Tuning a minibinder against UPF0358 protein LCA_1078

The target is UPF0358 protein LCA_1078 from Latilactobacillus: MMIKQETIGYMTLKSDAAKIEALLTKQFDALCLSQCPIIEEIIDTQLFGFTKEVDFAKRVRLISDQEGSQLVNELETRINQLYLEIYQTQAQNEVHRN

The starting binder has 94 residues: SSEGMTPAQRFQRHVRYAARLRAARKRGEDPAEIIAEMDLSSLGVPARVFAQDPEVLEALRAQLERLRGRGVDPEQFARVERVIERNLERIAAQ

Backbone model:
């Protein structure tokens, strides 16, 4: 039996993850192709900070361990998707050019 | 090596590796030979592009291990390692 409840803690963290995704989307549009080492450091910093927020929320029992894992996994999956979308376009252009 | 390459040139090299890997996977070919050419700076992009492909991720992990301790930037090494491991864990949990 599975019970899933949306709490204020979970929804707040989900909103924070959405803000991180929006920030990274803007950075990808502006910087990715010319300054990729900078974007990788930004991603690592944002994931670290979000993970610390999630760890705190778990310790004070605002969310479960499973909810915490889900939030972090969903954010990184969205980041991977942004990469895939950009590189599918660039990989397609490279194949046609050759 | 990054000698004489701009960041944009290095990024385009990473895009070319990703394109080669996609073509090889489409043909059912082993990605390991393409990945064995890669230095540390080249591993991070395919680790995210192929985040759902355990064969590519395992080959990337093997290449990362071959580069361990060979004068590579330890912070960059750790970042790539974390990405690969998290993606493999995510696949295993599915």
């Amino acid at each position: 039996m599975m019970i899933k409840q949306e709490t204020i803690g979970y929804m707040t963290l989900k909103s924070d993850a959405a803000k991180i995704e929006a920030l990274l989307t803007k950075q990808f549009d502006a910087l990715c192709l010319s300054q990729c080492p900078i974007i990788e450091e930004i991603i690592d910093t944002q994931l670290f900070g979000f993970t610390k927020e999630v760890d705190f929320a778990k310790r004070v029992r605002l969310i479960s361990d499973q909810e915490g894992s889900q939030l972090v996994n969903e954010l990184e999956t969205r980041i991977n998707q942004l990469y895939l979308e950009i590189y599918q376009t660039q990989a397609q252009n490279e194949v046609h050019r050759n | 090596s990054s000698e004489g390459m701009t960041p944009a040139q290095r990024f385009q090299r990473h895009v070319r590796y990703a394109a080669r890997l996609r073509a090889a996977r489409k043909r059912g070919e082993d990605p390991a030979e393409i990945i064995a050419e890669m230095d540390l700076s080249s591993l991070g992009v395919p680790a995210r592009v192929f985040a759902q492909d355990p064969e590519v991720l395992e080959a990337l992990r093997a290449q990362l291990e071959r580069l361990r301790g060979r004068g590579v930037d330890p912070e960059q090494f750790a970042r790539v390692e974390r990405v690969i491991e998290r993606n493999l864990e995510r696949i295993a949990a599915q």

The site is mostly helical. Binder F11, V15, V45 and V49, on helices 1 and 3, gather around target Y87. Binder R48 and the arginines of helix 5 face a polar surface that includes target E40, D44, E76 and N80, while binder R16 pairs with target E94.

All structures and binding effects here are computed, not measured. Each mutant is built on and compared with the template, the best design so far. Substitutions always refer to the binder.

1. V45L and R86Y alter a valine lying against target Y87 and an arginine salt-bridged to target E76. The mutant probably binds far worse than the starting template. No reliable binding pose emerges. Tyrosine cannot replace the arginine's charge, and leucine may crowd the target's ring, but either could be responsible.

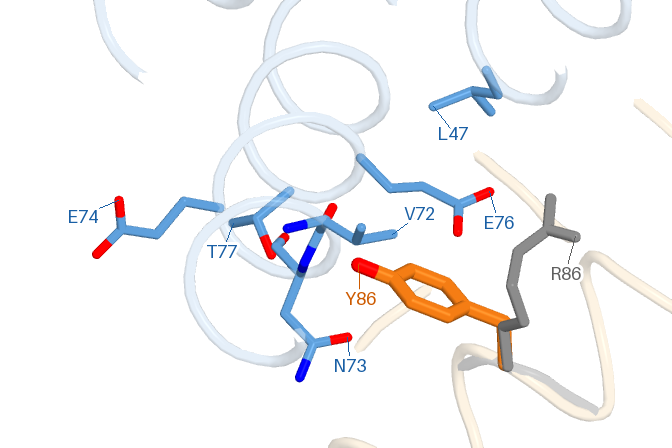
R86Y is overlaid on the template pose near target N73, E76 and T77, with the old side chain gray, the new one orange and target residues blue. These views use one predicted model apiece and draw its polar contacts as dashes; the discussion ignores those that don't recur across predictions.

2. P7Y and R22H change two helix 1 residues, the first grazing target S34 and the second target L84 and Q88. In this mutant, the predicted interaction is weakened. Y7 now rests on target C36 and I38, H22 meets target A91, and binder V49 reaches target Y83. These added contacts do not explain the decline.

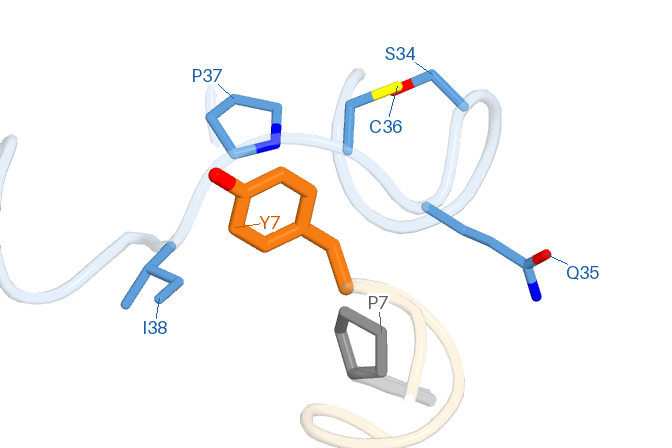
P7Y is shown with target S34, C36 and I38.

3. P7L and A8Y enlarge neighbouring helix 1 residues that only brush target S34. It would seem that the pair leaves predicted affinity far lower. The binder cannot be placed with confidence. There may be little room for bulk beside this part of the target.

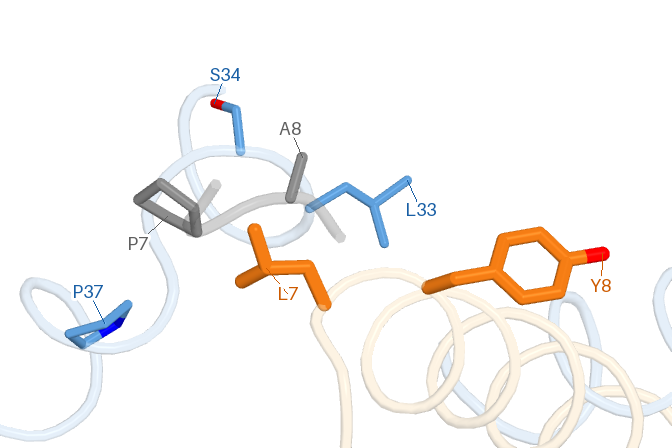
P7L and A8Y are overlaid on the template pose beside target L33, S34 and P37.

4. A19S changes a helix 1 alanine with no stable target contact, and R86E reverses the helix 5 charge paired with target E76. This mutant is expected to bind far worse. Its pose is uncertain, but repulsion between the new glutamate and target E76 is a plausible cause.

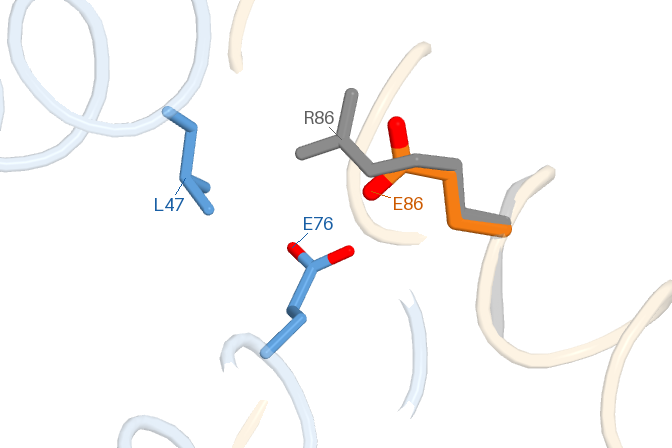
R86E is superimposed on the template pose near target L47 and E76.

5. Q12R replaces a helix 1 glutamine that skims target Q90 and E94, while R79Y replaces a helix 5 arginine lying against target E41 and D44. The modelled interaction is strengthened, and this mutant becomes the template. R12 forms a salt bridge with target E94, and Y79 contacts target E40 and D44. Binder Q76 gains a hydrogen bond to target E40 as binder R48 loses its salt bridge there. The new charge pair may help, though its effect is not isolated.

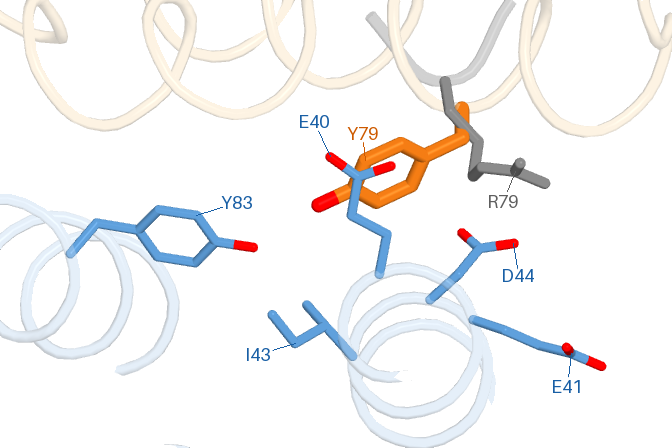
R79Y is shown among target E40, E41 and D44.

6. R22F replaces a helix 1 arginine in marginal contact with target Y87 and Q88, and Y79R reverts the tyrosine resting on target E40 and D44. Together they appear to leave predicted affinity higher. F22 lies against target L84, Q88 and A91, while R79 touches target D44. Covering that stretch of helix with a nonpolar ring is a likely benefit, although the reversion may contribute. The new template carries Q12R and R22F.

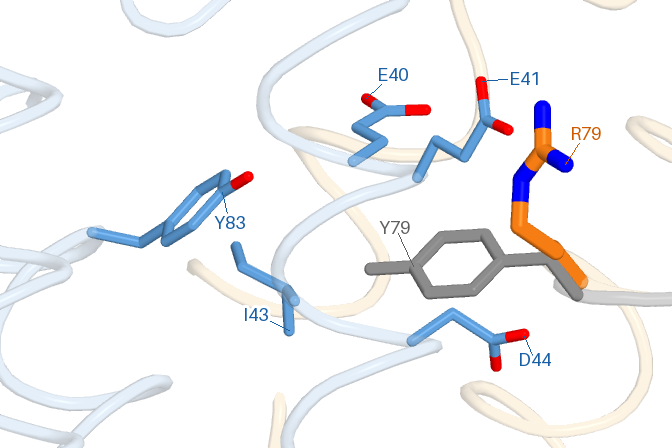
Y79R is shown with target E40, E41 and D44.

7. A19M lengthens a helix 1 residue touching target A91, and V49Y enlarges a helix 3 residue nestled among target Y83, L84 and Y87. The mutant is predicted to bind far worse. No convincing complex forms in the model, perhaps because one or both spaces already suit a small side chain.

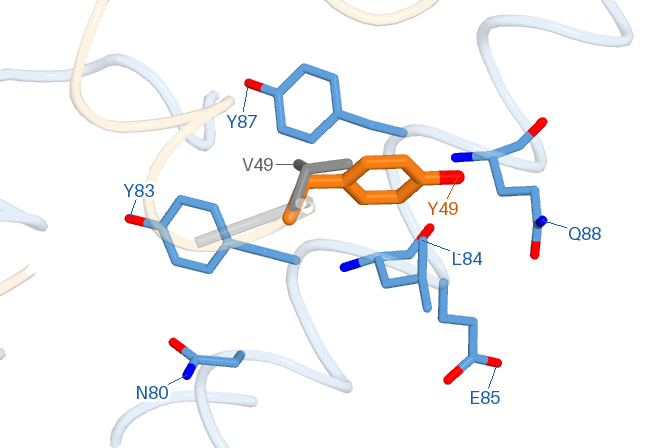
V49Y is overlaid on the template pose among target Y83, L84 and Y87.

8. H14R and V45R put arginines in place of a helix 1 histidine touching target Y87 and the valine against target Y83 and Y87. Here the computed interaction is greatly weakened. There is no dependable pose to inspect, but long, charged side chains probably fit poorly around these aromatic rings.

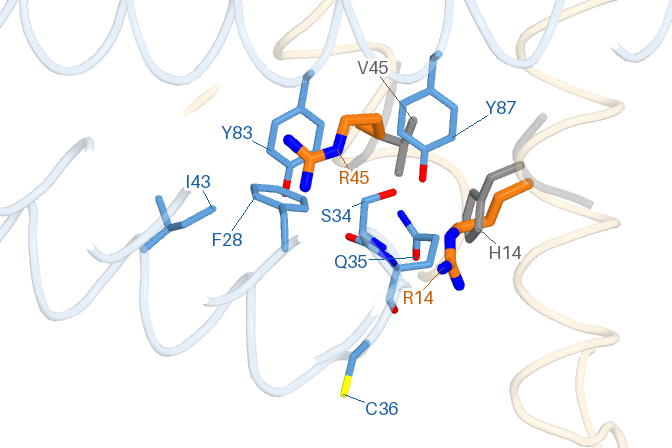
V45R and H14R are laid onto the template pose near target Y83 and Y87.

9. F22S removes the ring covering target L84, Q88 and A91, and V45G removes the side chain against target Y83 and Y87. It would seem that they leave modelled affinity lower. S22 has no lasting target contact, and G45 offers only a backbone hydrogen bond to target E40. Lost nonpolar packing at either position could account for the decline.

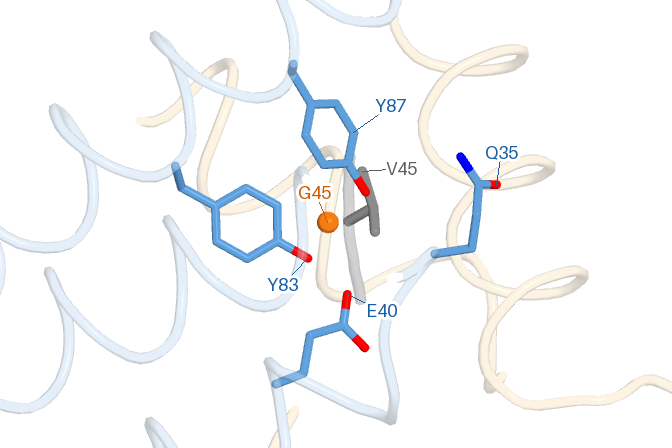
V45G is shown with target E40, Y83 and Y87.

10. H14R is now paired with V45Q, again changing the histidine on target Y87 and the valine on target Y83 and Y87. By prediction, this mutant binds far worse. R14 scarcely reaches target Y87, and binder A18 loses contact with that ring. Q45 still meets both tyrosines and adds hydrogen bonds to target Y87 and, through the backbone, E40. These bonds may not repay the cost of enclosing a polar group and loosening the nearby packing.

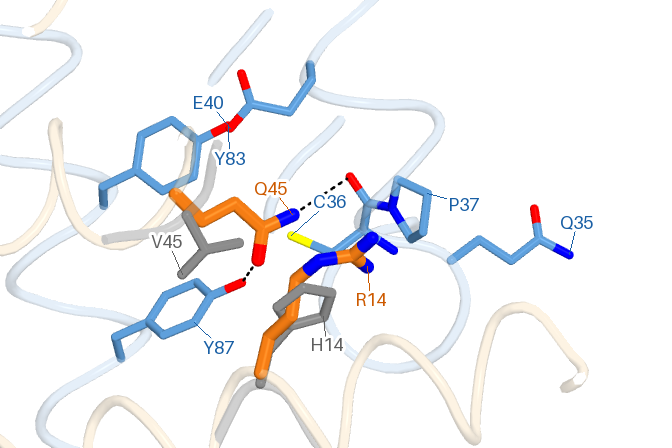
V45Q and H14R are shown near target E40, Y83 and Y87.

11. F11Y adds a hydroxyl to the helix 1 ring contacting target L33, Y87 and Q90, while S41I changes a helix 3 serine with no consistent target partner. The predicted interaction is sharply weakened. The pose is unresolved. The hydroxyl may be hard to accommodate, or isoleucine may disturb the binder's own packing.

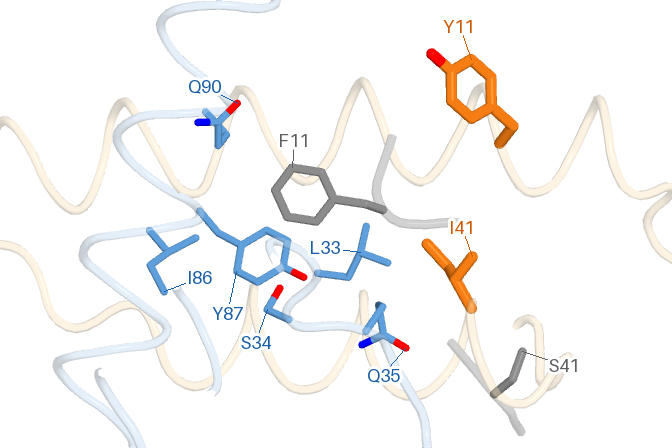
F11Y and S41I are overlaid on the template pose with target L33, Y87 and Q90.

12. R12F replaces the arginine that pairs with target E94 and sits near the like charge of target R97. V49E replaces the valine among target Y83, L84 and Y87. The two seem to leave computed affinity far lower. No trustworthy pose results, and either losing a salt bridge or burying a carboxylate could be the reason.

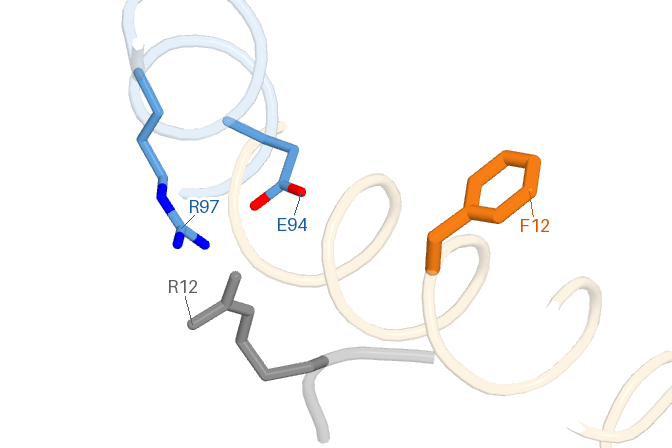
R12F is superimposed on the template pose beside target E94 and R97.

13. S41L and V45R both alter helix 3, at the serine without a steady target contact and the valine against target Y83 and Y87. The mutant is expected to bind far worse. It finds no well-defined pose, as in mutant 8. That casts suspicion on the shared V45R, although it has a partner substitution both times.

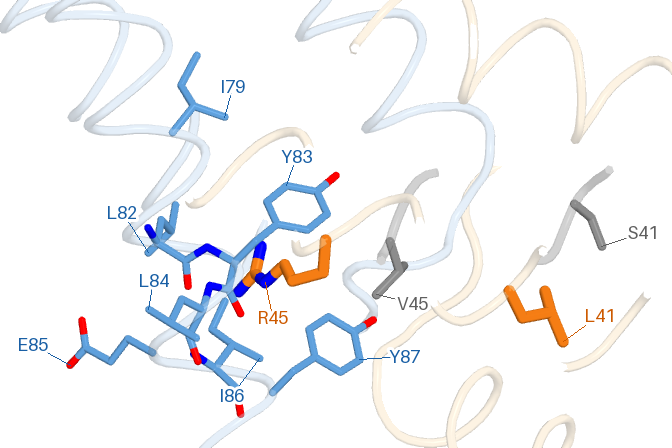
V45R and S41L are laid onto the template pose with target Y83, L84 and Y87.

14. H14I and V45L place branched, nonpolar side chains where histidine meets target Y87 and valine meets target Y83 and Y87. In this mutant, the modelled interaction is greatly weakened. The binder adopts a different pose, in which neither new residue holds a target contact. Shape therefore seems to matter here as well as hydrophobicity.

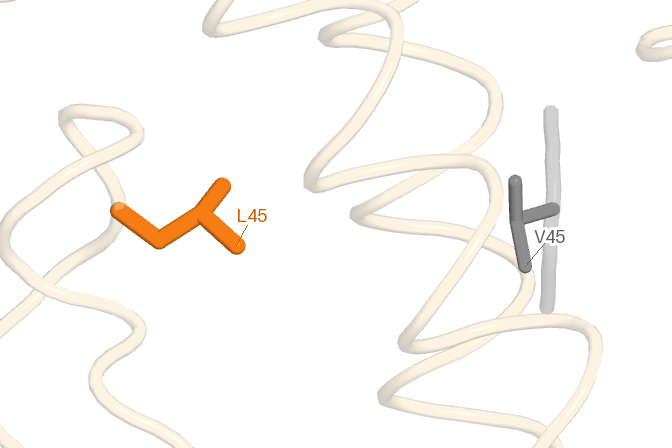
V45L is shown with the template laid onto the mutant's pose and no target residue near enough to draw.

15. F11L shrinks the side chain against target L33, Y87 and Q90. R90A removes a helix 5 arginine that hydrogen-bonds to target N73 and pairs with target E76. They appear to leave predicted affinity lower. L11 keeps target L33 and Q90 but loses Y87, and A90 makes no stable contact. The pose shifts, with binder R10 and H14 bonding to the target backbone at S34 and L33. Either lost anchor might allow this slide.

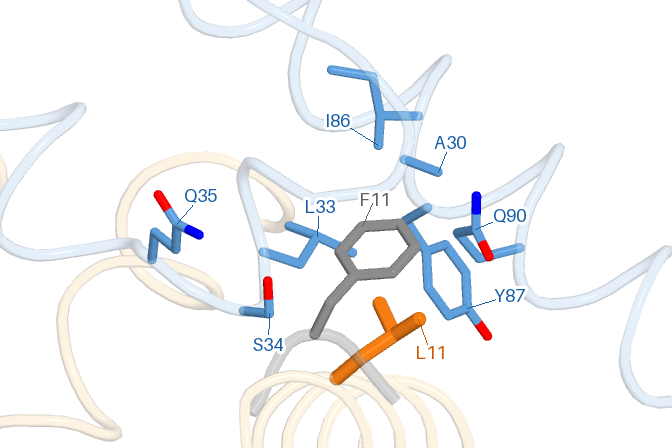
F11L is shown among target L33, Y87 and Q90.

16. V15I extends a helix 1 valine on target Y87 and Q90, and V45H replaces the valine on target Y83 and Y87. The mutant is predicted to bind far worse. I15 keeps the same partners, and H45 hydrogen-bonds to both tyrosines. However, binder H14 and A18 lose target Y87, and binder R48 no longer packs against target N80. The larger side chains may push their neighbours out of position.

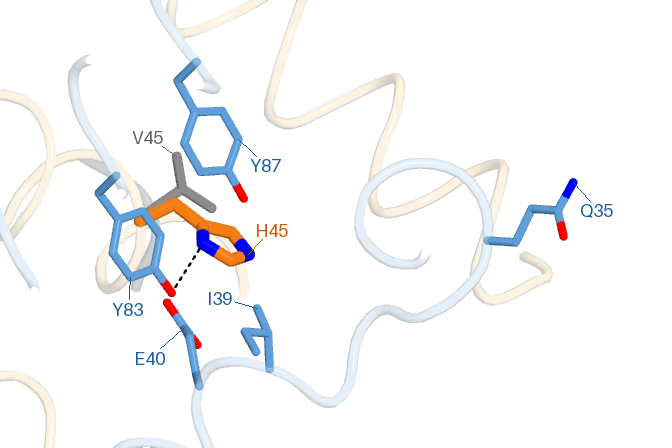
V45H is shown with target E40, Y83 and Y87.

The best design overall is mutant 6, which carries Q12R and R22F and is predicted to bind far better than the starting binder: SSEGMTPAQRFRRHVRYAARLFAARKRGEDPAEIIAEMDLSSLGVPARVFAQDPEVLEALRAQLERLRGRGVDPEQFARVERVIERNLERIAAQ

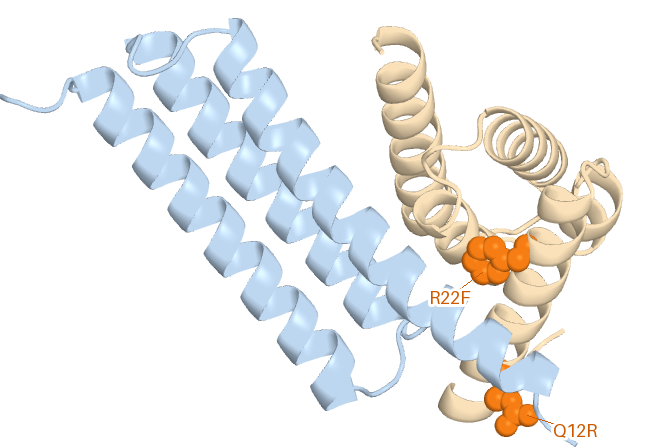
The final complex shows the target in pale blue and the binder in pale orange, with the Q12R and R22F side chains as orange spheres.

The predictions favor a close, largely nonpolar fit around target Y87, supplied by binder F11, H14, V15, A18, V45 and V49, with the last two also covering target Y83. Valine looks best at binder position 45: mutants carrying leucine, arginine, glutamine or histidine there fare far worse, and the one with glycine fares worse. Along helix 1, the favored combination is an arginine at 12, facing target E94, and a phenylalanine at 22, against target L84, Q88 and A91.

On the polar side, the models favor positive charge. Binder R48, R86 and R90 pair with target E76, binder R82 pairs with target D44, and binder R48 and N87 hydrogen-bond to target N80.

The predictions argue against bulk or charge at binder positions 45 and 49, large residues at 7 and 8, and replacing binder F11, H14, R86 or R90. Because the substitutions come in pairs, each single-position preference is an inference. Extra hydrogen bonds appear to be a poor trade when they come at the expense of packing around target Y87.